# Swapping residues in a nanobody against UPF0102 protein DCP12_04020

The target is UPF0102 protein DCP12_04020, from Hyphomicrobiales.

Target sequence: MKNPKNKQKPDTQNTSKQNKVRRQQAFKQGRRAEAYARWVLCAKGYRLLVRNFRHPLGEVDLILRRGRLLVFVEVKFRADSDASAYAVSPAQWRRISAGARGFVARHPYYAGHVWRFDLFVVAAMGRFQHKKNFWRP

Starting nanobody, numbered sequentially rather than by an antibody scheme: QVQLVESGGGLVQAGGTLKLSCAASGSISNILSMAWYRQAPGKQRELVASISIVGMINYADSVKGRFTISKDNAENTLYLRMNSLKPEDTAVYYCKARRLLGDKTYDYWGQGTQVTVSS

This is the structural model for those sequences.
Amino acid sequence: MKNPKNKQKPDTQNTSKQNKVRRQQAFKQGRRAEAYARWVLCAKGYRLLVRNFRHPLGEVDLILRRGRLLVFVEVKFRADSDASAYAVSPAQWRRISAGARGFVARHPYYAGHVWRFDLFVVAAMGRFQHKKNFWRP
Amino acid sequence: QVQLVESGGGLVQAGGTLKLSCAASGSISNILSMAWYRQAPGKQRELVASISIVGMINYADSVKGRFTISKDNAENTLYLRMNSLKPEDTAVYYCKARRLLGDKTYDYWGQGTQVTVSS
């Protein structure tokens, strides 16, 4: 989402350095949250197919399979797991769904698989919620 | 079954350093996270630090900057390095492991090791 109008303060140098450190920490937490989700999903018996699948119309964080089930997963990191249902907009789910269609178009082997869209929320202290079939297009 | 055995506790003067160890054995596949908790007499058990299988680390505010959690995956051993110890850190320290089986998690606890910080 684009940043709205921001006012610049006179002492922005210290704020800019703090924001850079904060962004780097958030990036590392996001990468670790995705790795944690992969670990948990693989331990549950899912087979990872692709990480960070990109398509012109959308993208998918994790694509996995278990038998004839093809699972498209959005991963979120939250200090409070309570808000996960509102963390991913319907517009973002439509982008994920477009990415899923793009994946299957490029890999026709999966055309007969059953699709499922999951939300995986990673919280503090190694807690997680795996919300299966969270989005139904 | 996960067995957790803590060691390294003892008596230390304020300002001192201790390193706790927790050796995990048994059915240690799919351990998603490990943590240190502590319990002082008359108080509730509280989280001190945690580390996930992918290296996500959390600390209680009271120990940030003084304690460091780490894990040796080859030896399946969790560590807690405690620097700048204060009398308020006196407690029994417990190791916890969270294991995933199917869709559920299970917690396993060690028996604890005493840490006493004298003035």

All structures and binding outcomes here were computed by a predictive model, not measured.

## 1. L32F + I53L

In the starting binder, L32 in CDR1 rested against target Y36, V40 and F128, and I53 in CDR2 against Y36 and W39. The prediction was that L32F + I53L may render the binder far less potent than the start, which remained the current lead. No reliable binding pose emerged. Extra bulk or altered branching may have disturbed the fit around target Y36, but neither swap could be blamed individually.

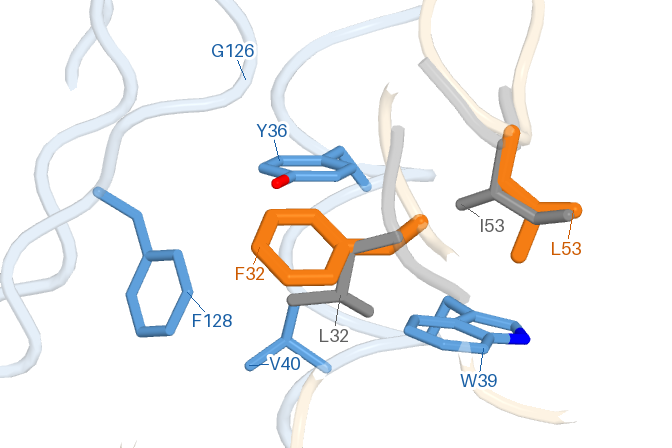
L32F + I53L near target Y36, W39, V40 and F128, with old side chains gray, new ones orange and target residues blue. The close-ups each come from a single predicted structure, whose polar contacts are dashed; the text goes by what most predictions agree on, which may be fewer bonds.

## 2. N30F

The binder's N30, in CDR1, only grazed target A43. If tested, N30F would be expected to come out behind the current lead. The new ring lay against target W39 and A43, but binder L32 lost Y36 and L100 lost V40, perhaps outweighing that gain.

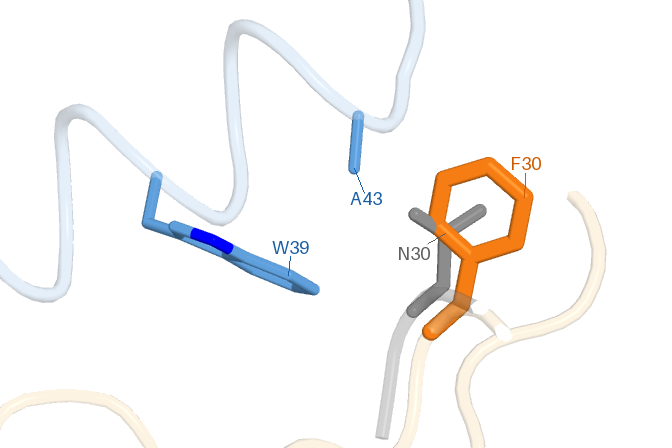
N30F near target W39 and A43.

## 3. N30I + V54Q

This design changed the lightly engaged N30 together with CDR2's V54, which touched target A35 and Y36 and hydrogen-bonded through its backbone to R32. Of the two designs, the current lead was by far the better predicted binder. The variant had no dependable pose. A long, polar glutamine may have suited the helix surface poorly, though N30I could also have contributed.

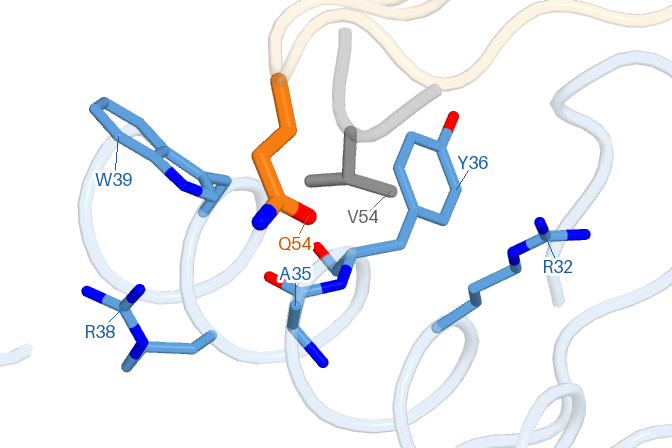
V54Q near target R32, A35, Y36 and W39.

## 4. I53V + D103E

The binder's I53 sat on target Y36 and W39, while D103 in CDR3 formed salt bridges with K44 and K132. In the model, I53V + D103E made the binder more potent, and this design became the current lead.

The smaller valine kept both aromatic contacts, and the longer glutamate kept both salt bridges while also lying against target K44. Binder L32 gained W39, and L100 lost V40. Easier fit, longer reach or both may have helped.

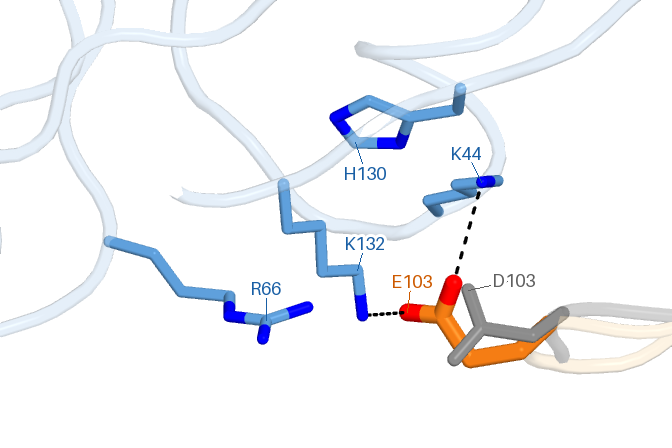
D103E near target K44, R66 and K132.

## 5. G102E

G102, in the binder's CDR3, just brushed target K44. G102E was predicted to finish behind the current lead. Despite the nearby lysine, the glutamate found no lasting partner. The contacts did not explain the decline, though the loop may have needed glycine's flexibility.

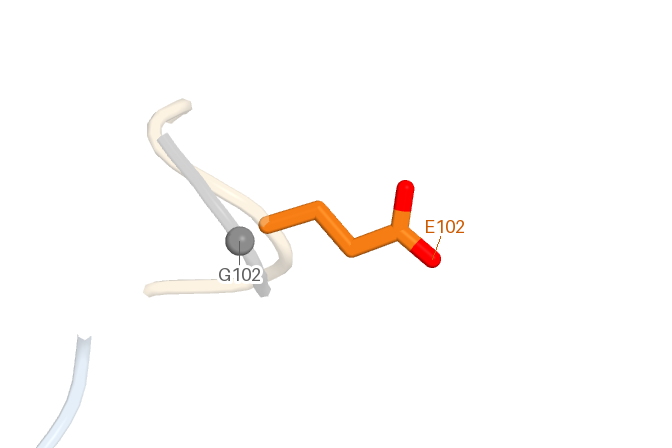
G102E, with no target residue close enough to be drawn.

## 6. S52T

The binder's S52, in CDR2, leaned on target Y36. Between the current lead and the S52T variant, the better predicted binder was the variant, which took over as lead with I53V + D103E retained.

Threonine kept the Y36 contact, and binder N58 gained a hydrogen bond to the backbone of target M125. Adding a methyl group while keeping the hydroxyl may have settled CDR2 into a better position.

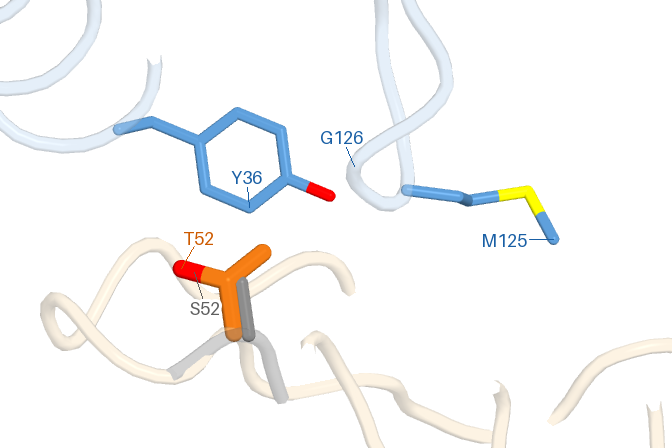
S52T near target Y36, M125 and G126.

## 7. L32I + S50L

Binder L32 contacted target Y36 and V40, while S50 in CDR2 scarcely reached M125. L32I + S50L left the modelled potency about equal to that of the current lead, and neither swap was kept. L50 pressed against target M125, but I32 only skimmed Y36 and F128. In the binder's CDR3, L100 lost A43 and T105 lost F128. Gains and losses may have cancelled.

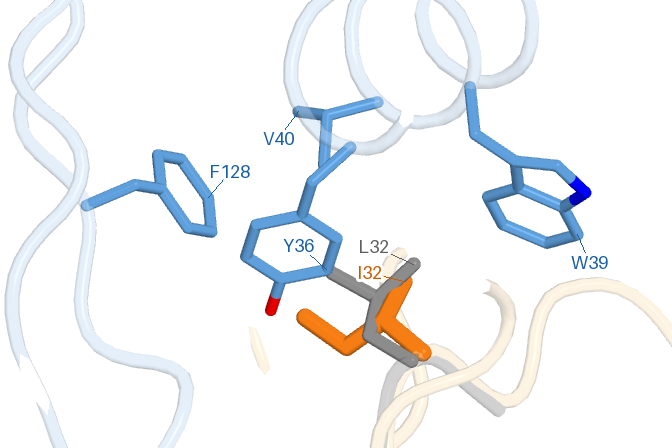
L32I near target Y36, W39, V40 and F128.

## 8. T52V + V53I

Binder T52 touched target Y36, and V53 touched Y36 and W39. In a test, T52V + V53I would be expected to trail the current lead.

I53 kept the same partners, V52 added target M125 and G126, and binder L100 picked up K44. However, the hydrogen bonds from binder V54 to R32 and from N58 to M125 disappeared, as did M56's contact with Y36. Valine resembles threonine without its hydroxyl, so that group may have helped position CDR2, although restoring isoleucine could also have mattered.

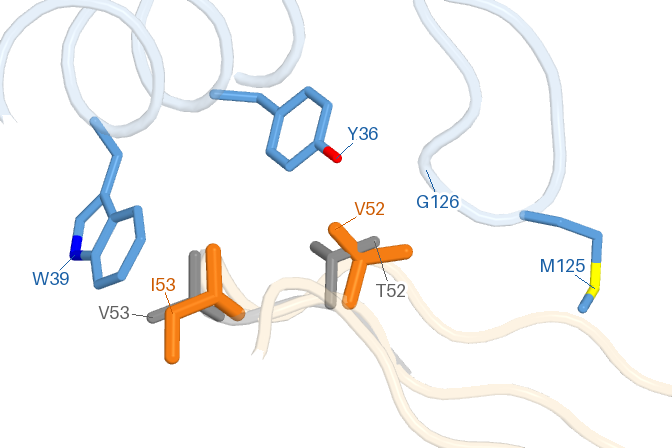
T52V + V53I near target Y36, W39, M125 and G126.

## 9. L100F

L100, in the binder's CDR3, rested on target A43. The better predicted binder of this pair was the current lead, not the L100F variant. Phenylalanine spread across target V40, A43, K44 and F128, but binder E103 lost its K44 salt bridge and T105 lost F128. The ring probably gained its contacts by displacing useful neighbours.

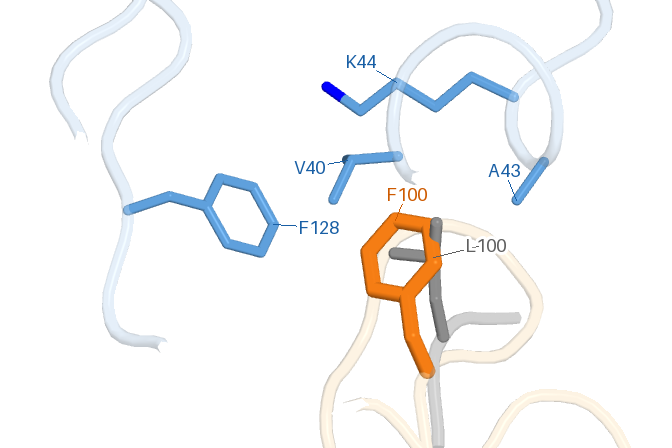
L100F near target V40, A43, K44 and F128.

## 10. V53Y + T105Y

Binder V53 lay against target Y36 and W39, and CDR3's T105 against F128. According to the model, V53Y + T105Y may make the binder much less potent than the current lead. No trustworthy pose was found. One or both tyrosines may have been too large for places held by compact side chains.

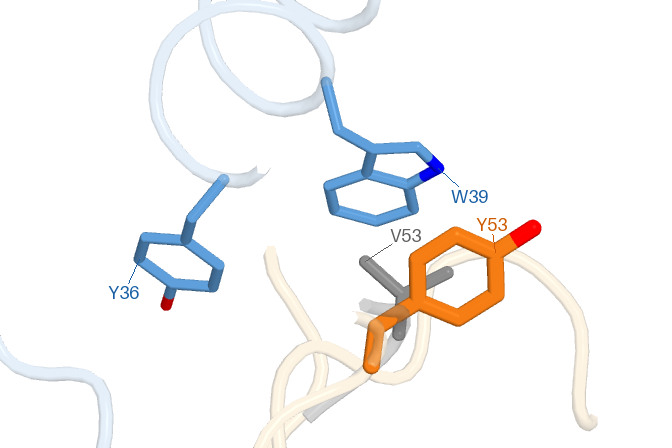
V53Y near target Y36 and W39.

## 11. N30F

N30F was tried again, now alongside T52, V53 and E103, with binder N30 still at the fringe of target A43. It was predicted to come out about level with the current lead and was not adopted. The ring again met target W39 and A43, this time without costing other contacts. The swap's effect thus seemed to depend on the surrounding sequence.

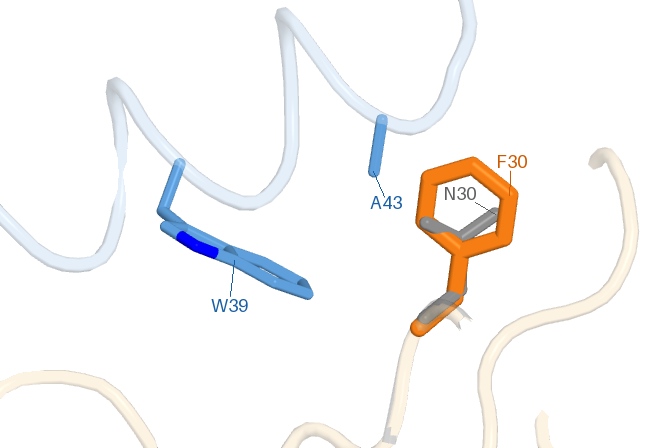
N30F near target W39 and A43.

## 12. L32I + E103Q

Binder L32 touched target Y36 and V40, and E103 paired with K44 and K132. Of the current lead and this variant, the lead was much the stronger predicted binder.

I32 shifted onto target W39. Q103 still lay against K44 and hydrogen-bonded to its backbone, but both salt bridges were gone. Since L32I had been tolerated alongside S50L, the lost charge was the likelier cause, though it was not tested alone.

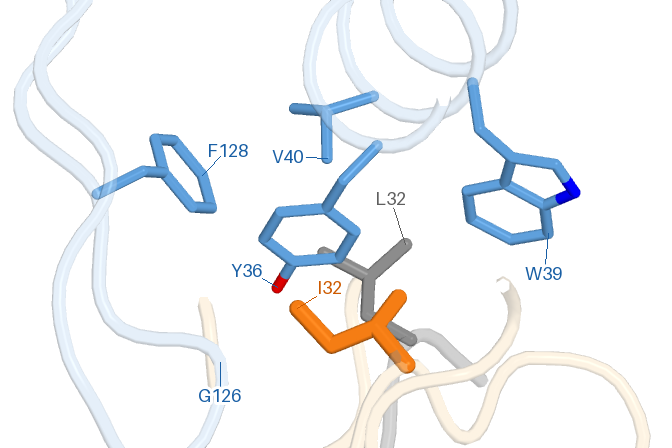
L32I near target Y36, W39, V40 and F128.

## 13. N30F + N58K

Binder N30 had marginal contact with target A43, while N58 in CDR2 hydrogen-bonded to the M125 backbone. N30F + N58K gave about the same predicted potency as the current lead, which stayed in place. F30 settled on target A43, and K58 lay against M125 without the hydrogen bond. That bond was apparently replaceable by packing, at least in this pairing.

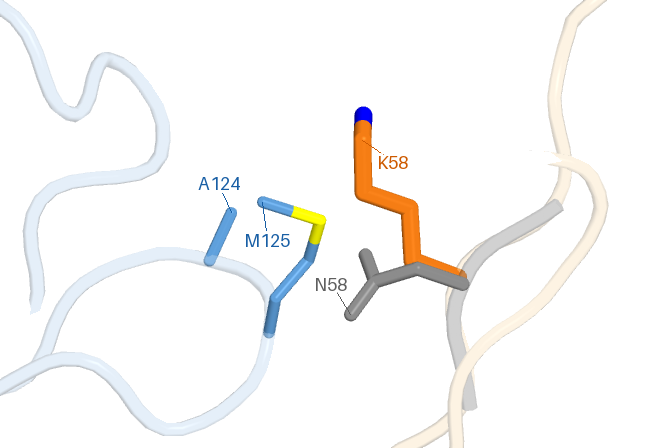
N58K near target A124 and M125.

## 14. L32E + T52V

Binder L32 and T52 both contacted target Y36, and L32 also met V40. If tested, L32E + T52V should, by the prediction, fall far behind the current lead.

E32 hydrogen-bonded to target Y36 and touched W39, V52 moved from Y36 to G126, and binder E103 gained a salt bridge with R66. As in design 8, binder V54 and N58 lost their hydrogen bonds. Placing a charge on a hydrophobic patch probably added to the damage.

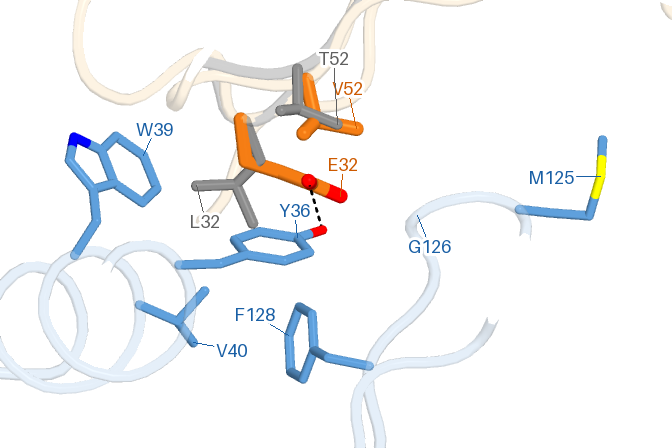
L32E + T52V near target Y36, W39, V40 and G126.

## 15. T105I

The binder's T105 sat against target F128. Neither the current lead nor the T105I variant was clearly the better predicted binder, so threonine stayed. Isoleucine kept the F128 contact, suggesting that either branched side chain could serve here.

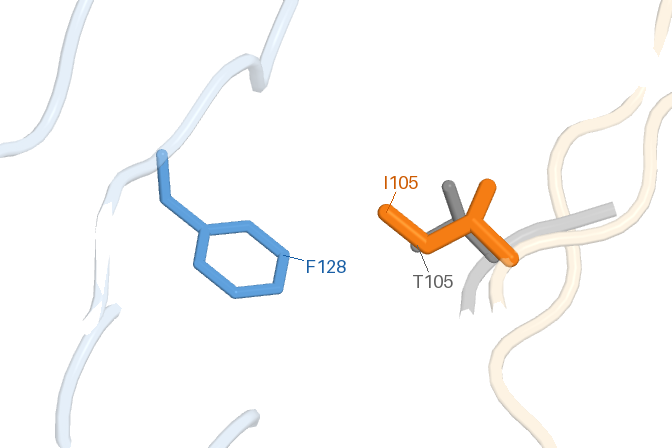
T105I near target F128.

## 16. T52W

Binder T52 rested on target Y36. T52W was computed to leave the binder far less potent than the current lead. Tryptophan reached target Y36, V122, A124, M125 and G126, but binder L32 lost V40, and the V54 and N58 hydrogen bonds vanished again. The large ring probably pushed CDR2 out of position.

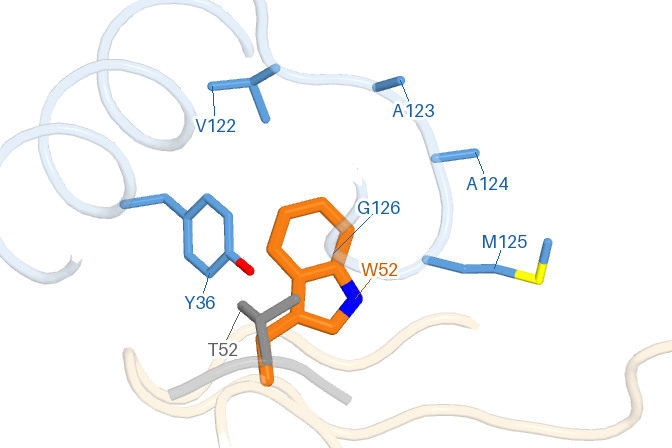
T52W near target Y36, V122, A124, M125 and G126.

## What this target wants from a binder

The best overall was design 6, carrying S52T + I53V + D103E. It was predicted to bind far better than the start, with moderate confidence in its modelled interface.

Its sequence: QVQLVESGGGLVQAGGTLKLSCAASGSISNILSMAWYRQAPGKQRELVASITVVGMINYADSVKGRFTISKDNAENTLYLRMNSLKPEDTAVYYCKARRLLGEKTYDYWGQGTQVTVSS

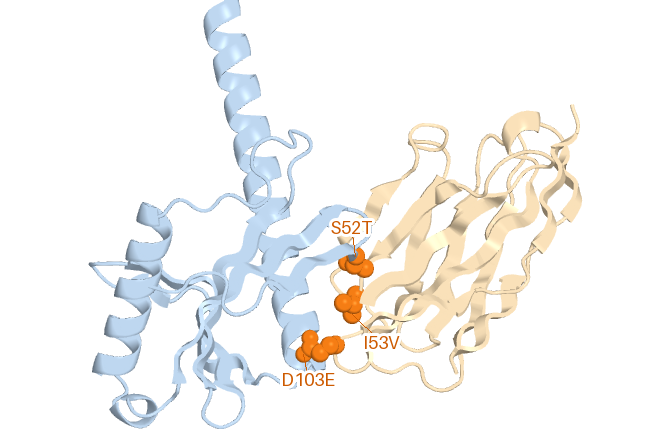
The whole final complex, with the target pale blue, the binder pale orange and side chains that differ from the start as orange spheres.

The predictions favor modest hydrophobic side chains against the target helix bearing Y36, W39, V40 and A43, supplied by binder L32, V53, V54, M56 and L100. At binder position 52 they favor a small hydroxyl-bearing residue, threonine over serine. Every design with valine or tryptophan there fared worse and lost the backbone hydrogen bond from binder V54 to target R32.

They also favor an acidic residue at binder position 103, facing target K44 and K132, and glycine over glutamate beside it at 102. Binder L47 and N58 met target M125, and T105 met F128, with some latitude at positions 58 and 105.

The things to avoid appear to be large rings at binder positions 52 and 100, and possibly at 32, 53 and 105, where they were tried only in pairs. Charge at 32 and glutamine at 54 were likewise suspect. Extra contacts tended not to improve predicted binding when they displaced existing ones.